# Designing an antibody against a PemK/MazF family toxin

The target is a type II toxin-antitoxin system PemK/MazF family toxin from Sphingomonadales.

Target sequence: MTVFEPGAIVHAPFPHVERAVIVRRPALILATFDTQDTGIGPLAWALMITNAARPAWRGDVLIPDAESIGLLIPSKVRTAKVTTIATGDAIRIGRLDGRVWTEVRSIVLDALDIC

Starting antibody Fv, numbered sequentially along each chain: VH: EVQLQESGPSLVKPSQTLSLTCSVTGDSISDNAWSWIRKFPGNKLEYMGYIDGDGQTGYHPSLKSRISITRDTSKNQYYLQLNSVTTEDTATYYCARGHLLYWGQGTSVTVSS VL: DIVLTQSPATLSVTPGDSVSLSCRASQSLDDSLHWYQQKSHESPRLLIKYASILSSGIPSRFSGSGSGTDFTLSINSVETEDFGMYFCQQMQGRLPTFGGGTKLEIK

The two are predicted to dock like this:
């Protein structure tokens, strides 16, 4: 049973909102939930990590030095794209820097109207 | 700078266990996924398996019954064990970080009587 | 299992020629396909990420295209340093796997 801390970077199946497909991509773990007695295993909320060169959306957060933390391309967190993943489908590949994680968390909390 | 270096025997007898070490400098192995890949004499590459930052492993299905990947975070090393080798396991073995951006230099292993 | 089929197995060319190498996947990868070069006595080097993104430090004569199941690596005006093995690699499965490779050799 695999549980990831908030701020973990994983490679996992992530739906593509615009193309109605699922691809394995880097994603940022927001939270993990125990799903005991379901047979599914733990679930996680994950944010999309995408190419930094894609047109900017409000709430995109750049990841400095993406290759140093195991990402293949210059990358950003797209806080508007969230999904549920099964943690058994995820492989831990890194961890977001604390400063960047704090910025992401602040944006998520603001979107939920939580100060 | 991240550097990976393979070490271990260059010759192993059939039916024995092949044991290799990857020594990592410039990064902590507890924060990433780490892989073993081999290249056969015919220039074919095989992804053997990984160990991730939480110690979870995944193995190539054809190797699953005889492969083990482990790590020692205090030494910043991870290891390959391949049991019951045959001459078909003769290859150059590589360690690599993440989704194969950084590679070691490779170590040649011959399985022969 | 995702099978990657590379063709041709061997490509013999003269420096200055332009070439294309093919990789076909048994199921859709979207753009989750990468290209590696391996020269004799060297470790593999990542050339192209996510089908079309040139890796840092790779000459612009290399390019990649395709999505889904059909992918192409192109080399415009081959140089003598380009001879060696070329592998495609998928990351759509839980384990990355490689194609069988294309050998680029001097004619």
């Amino acid at each position: 049973m695999t549980v990831f801390e908030p701020g973990a970077i994983v490679h996992a199946p992530f739906p593509h909102v615009e193309r109605a497909v699922i691809v394995r991509r880097p994603a940022l773990i927001l939270a993990t939930f125990d799903t005991q007695d379901t047979g599914i295993g733990p679930l996680a909320w994950a944010l999309m990590i995408t190419n930094a060169a894609r047109p900017a959306w409000r709430g995109d957060v750049l990841i400095p030095d993406a290759e140093s933390i195991g990402l293949l391309i210059p990358s950003k967190v797209r806080t508007a794209k969230v999904t549920t993943i099964a943690t058994g489908d995820a492989i831990r590949i890194g961890r977001l820097d604390g400063r960047v994680w704090t910025e992401v968390r602040s944006i998520v909390l603001d979107a939920l109207d939580i100060c | 700078e991240v550097q990976l270096q393979e070490s271990g025997p260059s010759l192993v007898k059939p039916s024995q266990t092949l044991s290799l070490t990857c020594s990592v400098t410039g990064d902590s192995i507890s924060d990433n996924a780490w892989s073993w890949i081999r290249k056969f004499p015919g220039n074919k590459l095989e992804y053997m398996g990984y160990i991730d930052g939480d110690g979870q492993t995944g193995y190539h299905p054809s190797l699953k019954s005889r492969i083990s990947i482990t790590r020692d975070t205090s030494k910043n090393q991870y290891y390959l064990q391949l049991n019951s080798v045959t001459t078909e396991d003769t290859a150059t073995y590589y360690c690599a970080r993440g989704h194969l951006l950084y590679w070691g230099q490779g170590t040649s292993v011959t399985v022969s009587s | 299992d995702i099978v990657l089929t590379q063709s041709p197995a061997t490509l013999s060319v003269t420096p200055g020629d332009s070439v294309s190498l093919s990789c076909r996947a048994s199921q859709s990868l979207d753009d989750s396909l990468h290209w590696y070069q391996q020269k004799s006595h060297e470790s593999p080097r990542l050339l192209i990420k996510y089908a079309s993104i040139l890796s840092s430090g790779i000459p612009s004569r290399f390019s990649g295209s395709g999505s889904g199941t059909d992918f192409t690596l192109s080399i415009n005006s081959v140089e003598t340093e380009d001879f060696g093995m070329y592998f495609c690699q998928q990351m759509q499965g839980r384990l990355p796997t490689f194609g069988g490779g294309t050998k680029l050799e001097i004619k």

Every structure and binding outcome here is a computer prediction rather than a laboratory measurement.

## CDR-H2 and the light-chain loops

Does heavy Y50R/D52N/L101R hurt binding? Heavy Y50 rests on target I91, heavy D52 hydrogen-bonds to target R92's backbone, and heavy L101 lies against target E67.

Result: Yes, predicted binding drops. Arginine keeps the I91 contact, but the other two contacts go, as does heavy D54's salt bridge to R92. Added positive charge probably suits this arginine-bearing surface poorly.

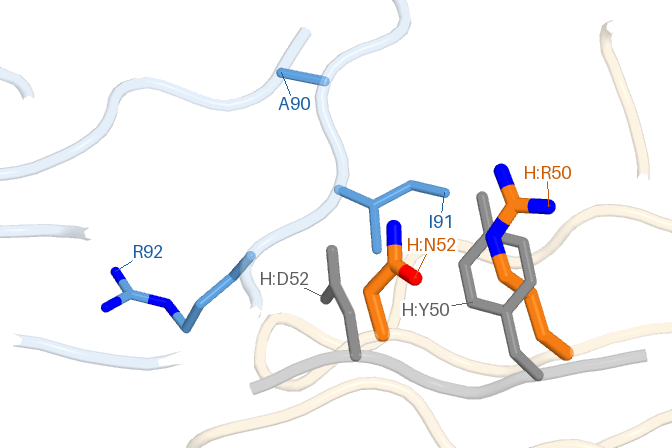
Heavy D52N/Y50R near target I91 and R92, with old side chains gray, new ones orange and target residues blue. In every panel, a dashed line is a polar contact in that particular model; the description keeps to bonds found in a majority of the models.

What does heavy D52E with light D30G/D31K do to affinity? Heavy D52 holds target R92, both light aspartates pair with target R25, and light D30 also reaches target R19.

Result: Predicted affinity falls sharply, and no reliable pose emerges. Removing two acids and adding a lysine beside target arginines is a plausible cause.

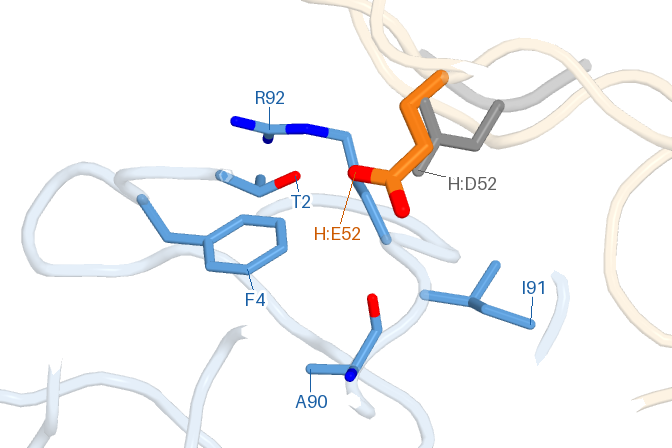
Heavy D52E near target I91 and R92.

Does heavy Q56N with light Q92N/R94K outperform the starting design? Heavy Q56 hydrogen-bonds to target T2, light Q92 to the target backbone at I22 and R24, and light R94 to that of G88, close to R24's like charge.

Result: It does, in the prediction, and becomes the working design. Light N92 keeps the R24 bond, and heavy A33 gains a backbone bond with target R92. Light K94 only grazes the target, perhaps easing repulsion.

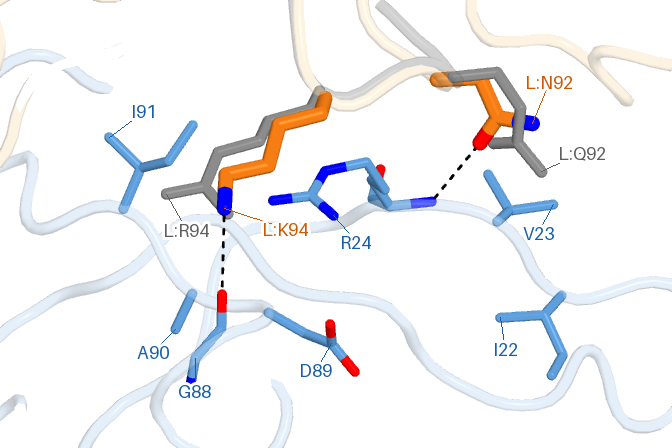
Light Q92N/R94K near target V23, R24 and G88.

What affinity change is expected from heavy D52F/G53Q with light M91D? Heavy D52 grips target R92, heavy G53 brushes it, and light M91 skims target H11 and R24.

Result: A large predicted decrease, with no trustworthy pose. Bulkier side chains may crowd the loop beside R92.

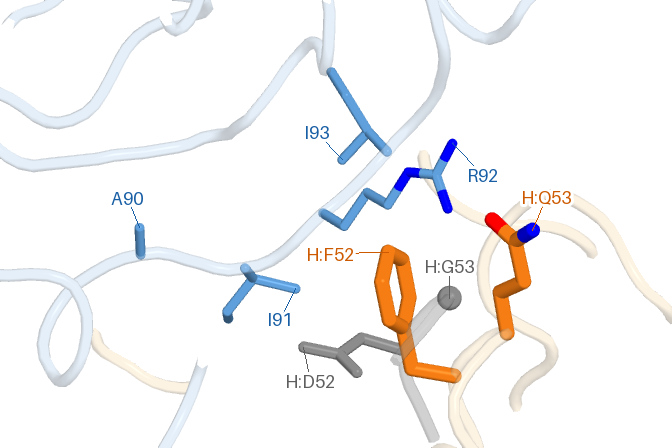
Heavy D52F/G53Q near target I91 and R92.

Is binding better with heavy Y102W and light Y50K/N92R? Heavy Y102 grazes target E67, light Y50 covers target L72 and I73, and light N92 contacts target V23 and R24.

Result: No, it is predicted to be much worse. Tryptophan adds no contact, lysine loses L72, and arginine bonds to I22's backbone instead. Light D31's bridge to target R25 also breaks. The new positive charges may be unwelcome here.

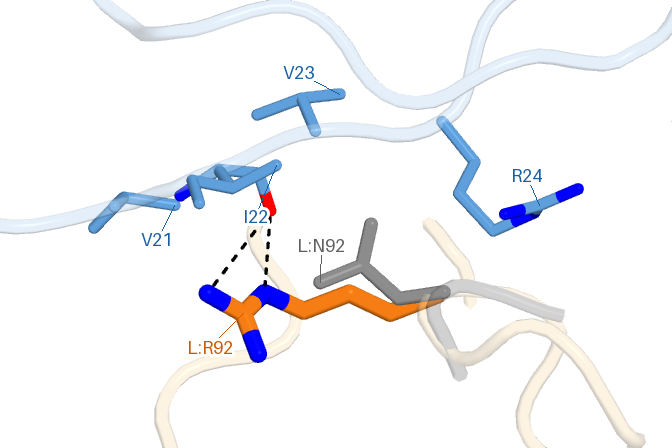
Light N92R near target I22, V23 and R24.

## The heavy loops around target I91 to I93

Following heavy D52N/D54P, how does binding compare with the working design? Both aspartates lean on target R92, with heavy D54 forming a salt bridge and also touching target F4.

Result: Modelled binding is far weaker. Proline still touches R92, but the bridge and the backbone bonds from heavy positions 33 and 52 vanish, suggesting this arginine needs acidic partners.

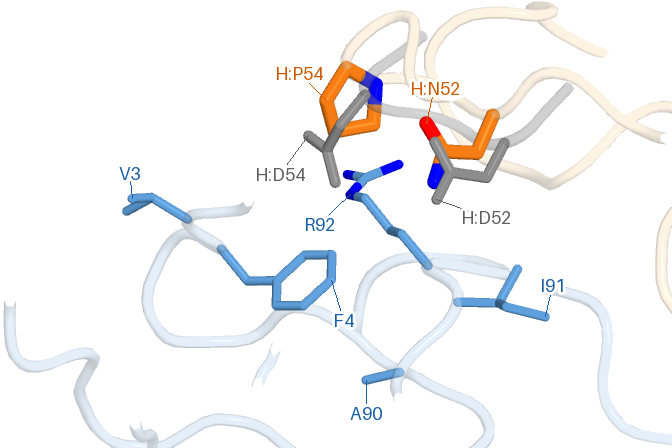
Heavy D54P/D52N near target F4 and R92.

Does heavy N32I with light I53E hurt binding? Heavy N32 hydrogen-bonds to the target backbone at I69 and I93, while light I53 sits against target I73.

Result: Yes, badly, the prediction says. Isoleucine touches I93 but its side chain cannot hydrogen-bond, and glutamate scarcely reaches I73. Each swap seems to mismatch its spot's polarity.

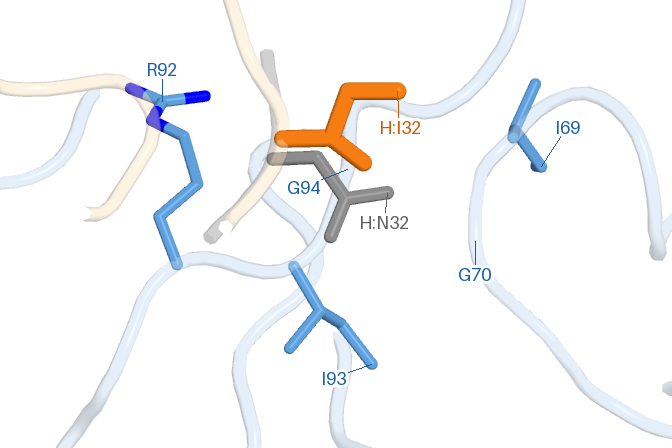
Heavy N32I near target I69 and I93.

What does heavy Y50L with light D30N/N92R do to affinity? Heavy Y50 meets target I91, light D30 bridges target R19 and R25, and light N92 holds target V23 and R24.

Result: It lowers predicted affinity. Leucine retains I91, but light N30 offers only a hydrogen bond to R19, and light R92 again shifts to I22. The lost salt bridges probably outweigh gains elsewhere.

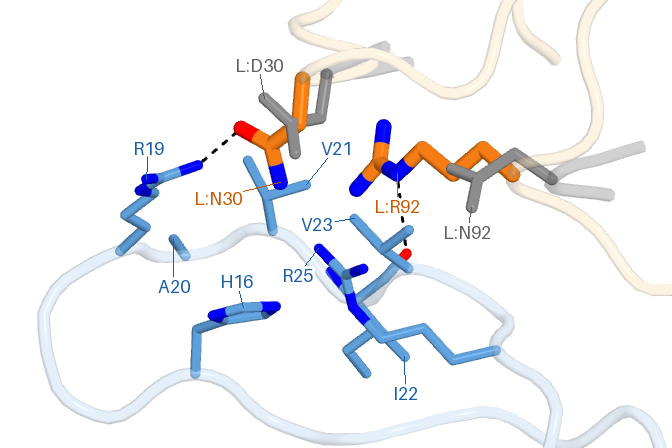
Light N92R/D30N near target R19, I22 and R25.

## CDR-H3 and CDR-L3

Does heavy G53E/H99P outperform the working design? Heavy G53 brushes target R92, and heavy H99 nestles against target H11 and L72.

Result: No, it is predicted to underperform. Glutamate reaches R92, while proline trades H11 for G70. Heavy R97 and L101 lose contacts too, so proline may distort CDR-H3.

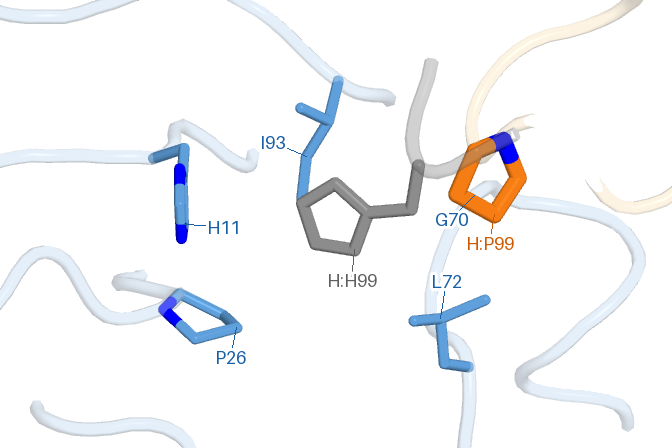
Heavy H99P near target H11, G70 and L72.

What affinity change is expected from heavy N32S/D52L with light K94L? Heavy N32 and D52 bond to the target backbone at I69, I93 and R92, while light K94 makes only glancing contact.

Result: A steep computed decrease, with no dependable pose. Disturbing both hydrogen-bonding anchors together is a likely reason.

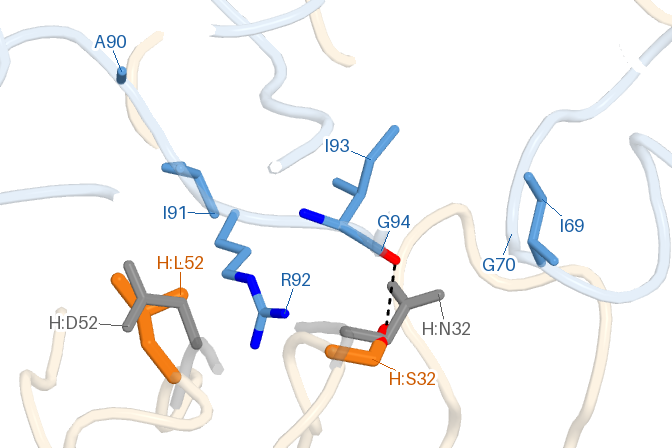
Heavy N32S/D52L near target I69, R92 and I93.

Is binding better with heavy R97E/L101Y? Heavy R97 hydrogen-bonds to the target backbone at E67 and S68, and heavy L101 touches E67.

Result: No, predicted binding is far worse. Tyrosine finds target L72, but glutamate makes no lasting contact. It cannot donate arginine's hydrogen bonds, and E67 may repel it.

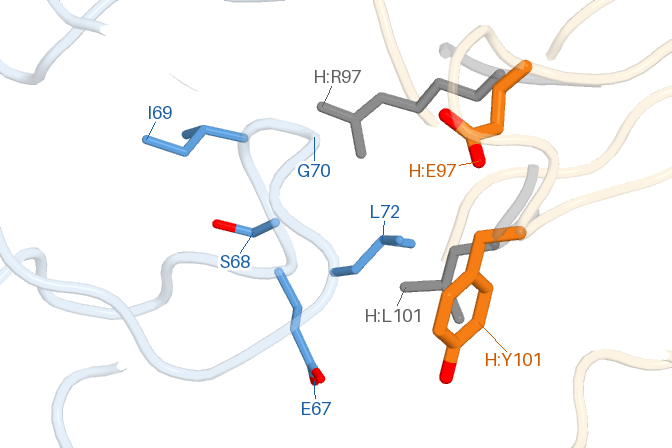
Heavy R97E/L101Y near target E67, S68 and L72.

Following heavy H99L with light K94F, how does binding compare? Heavy H99 contacts target H11 and L72, and light K94 skims target R24, G88 and I91.

Result: Predicted binding improves, making this the working design. Leucine keeps both contacts and adds target I93, while phenylalanine finds no stable partner. A better hydrophobic fit at heavy 99 is the likelier explanation, though neither swap is tested alone.

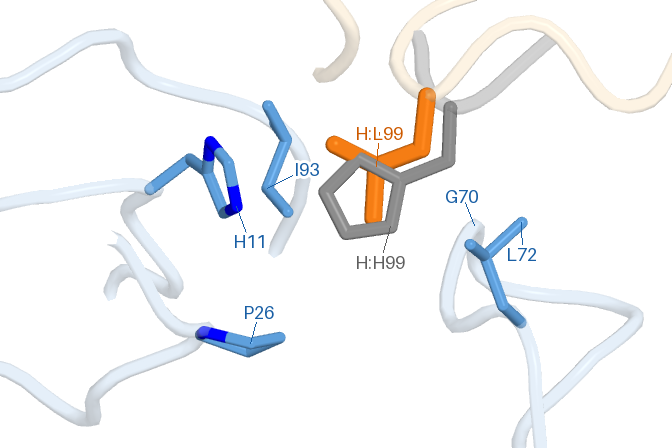
Heavy H99L near target H11, L72 and I93.

Does heavy N56Q/L99H with light N92Q hurt binding? Heavy N56 has no regular partner, heavy L99 spans target H11, L72 and I93, and light N92 holds target V23 and R24.

Result: Yes, the predicted loss is large. Restoring these starting residues recovers the bond to target T2 but gives up H11, V23 and heavy D52's bond to target R92. Snug packing apparently matters more than T2.

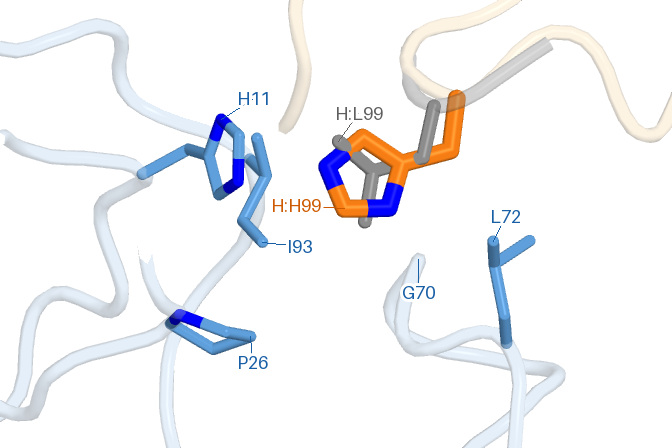
Heavy L99H near target H11, L72 and I93.

What does heavy L101H with light G93S/F94K do to affinity? Heavy L101 now only grazes target L72, light G93 brushes target R24, and light F94 lacks a consistent contact.

Result: It raises predicted affinity, and all three swaps join the working design. Histidine and serine remain peripheral, but lysine now lies against target R24, D89 and I91 and bonds to G88's backbone. That may explain the gain, although this same lysine hardly engaged earlier.

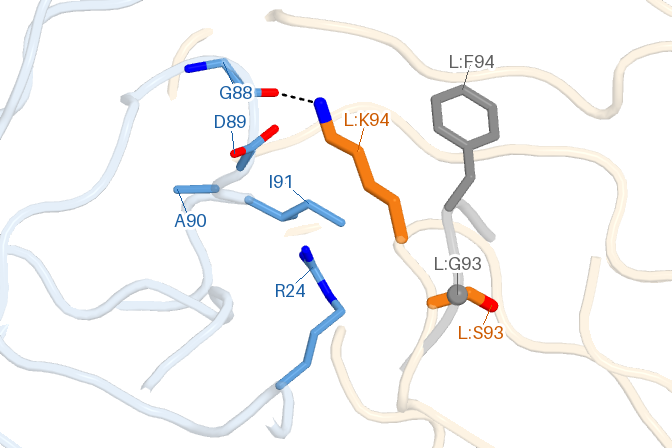
Light F94K/G93S near target R24, G88 and D89.

## The tyrosines at position 50

Does heavy Y50D with light Y50F/S93N outperform the working design? Heavy Y50 rests on target I91, light Y50 covers target L72 and I73, and light S93 skims target R24.

Result: No, its predicted binding is weaker. The light swaps preserve their contacts, but aspartate nearly loses I91, and heavy D31's bridge to target R92 disappears. A short acid probably makes a poor partner for isoleucine.

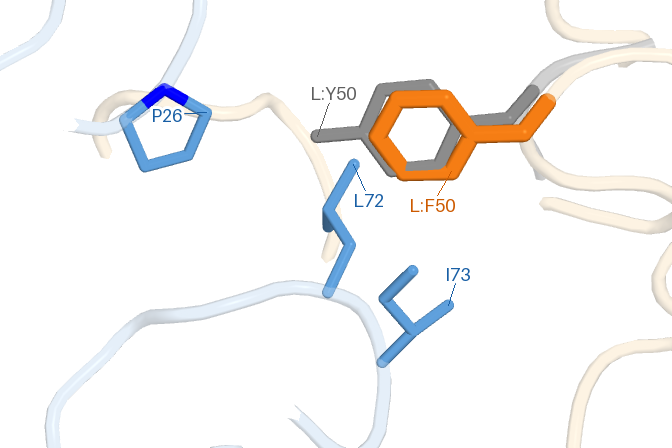
Light Y50F near target L72 and I73.

## The whole interface

The best design carries heavy Q56N/H99L/L101H and light Q92N/G93S/R94K. It has a confidently modelled interface and is predicted to bind far better than the start.

Final sequence: VH: EVQLQESGPSLVKPSQTLSLTCSVTGDSISDNAWSWIRKFPGNKLEYMGYIDGDGNTGYHPSLKSRISITRDTSKNQYYLQLNSVTTEDTATYYCARGLLHYWGQGTSVTVSS VL: DIVLTQSPATLSVTPGDSVSLSCRASQSLDDSLHWYQQKSHESPRLLIKYASILSSGIPSRFSGSGSGTDFTLSINSVETEDFGMYFCQQMNSKLPTFGGGTKLEIK

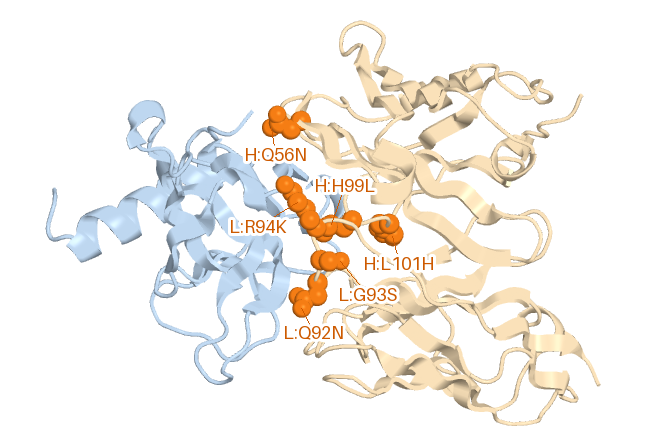
The final complex, with the target pale blue, the binder pale orange and changed side chains as orange spheres.

The predictions favor acids facing the target's arginines: heavy D31, D52 and D54 around R92, and light D30 beside R19. They also favor nonpolar cover from heavy L99 on target H11, L72 and I93, heavy Y50 on I91, and light Y50 and I53 on I73.

Among the polar residues, they favor keeping heavy N32 by target I93, heavy R97 by S68 and light K49 by E67, with a compact asparagine at light 92 and lysine at light 94.

Since swaps always come in groups, the cautions are inferences. The predictions argue against replacing heavy D52, placing arginine at light 92, stripping acids from CDR-L1, adding proline to the heavy loops, or putting charges against the target's isoleucines.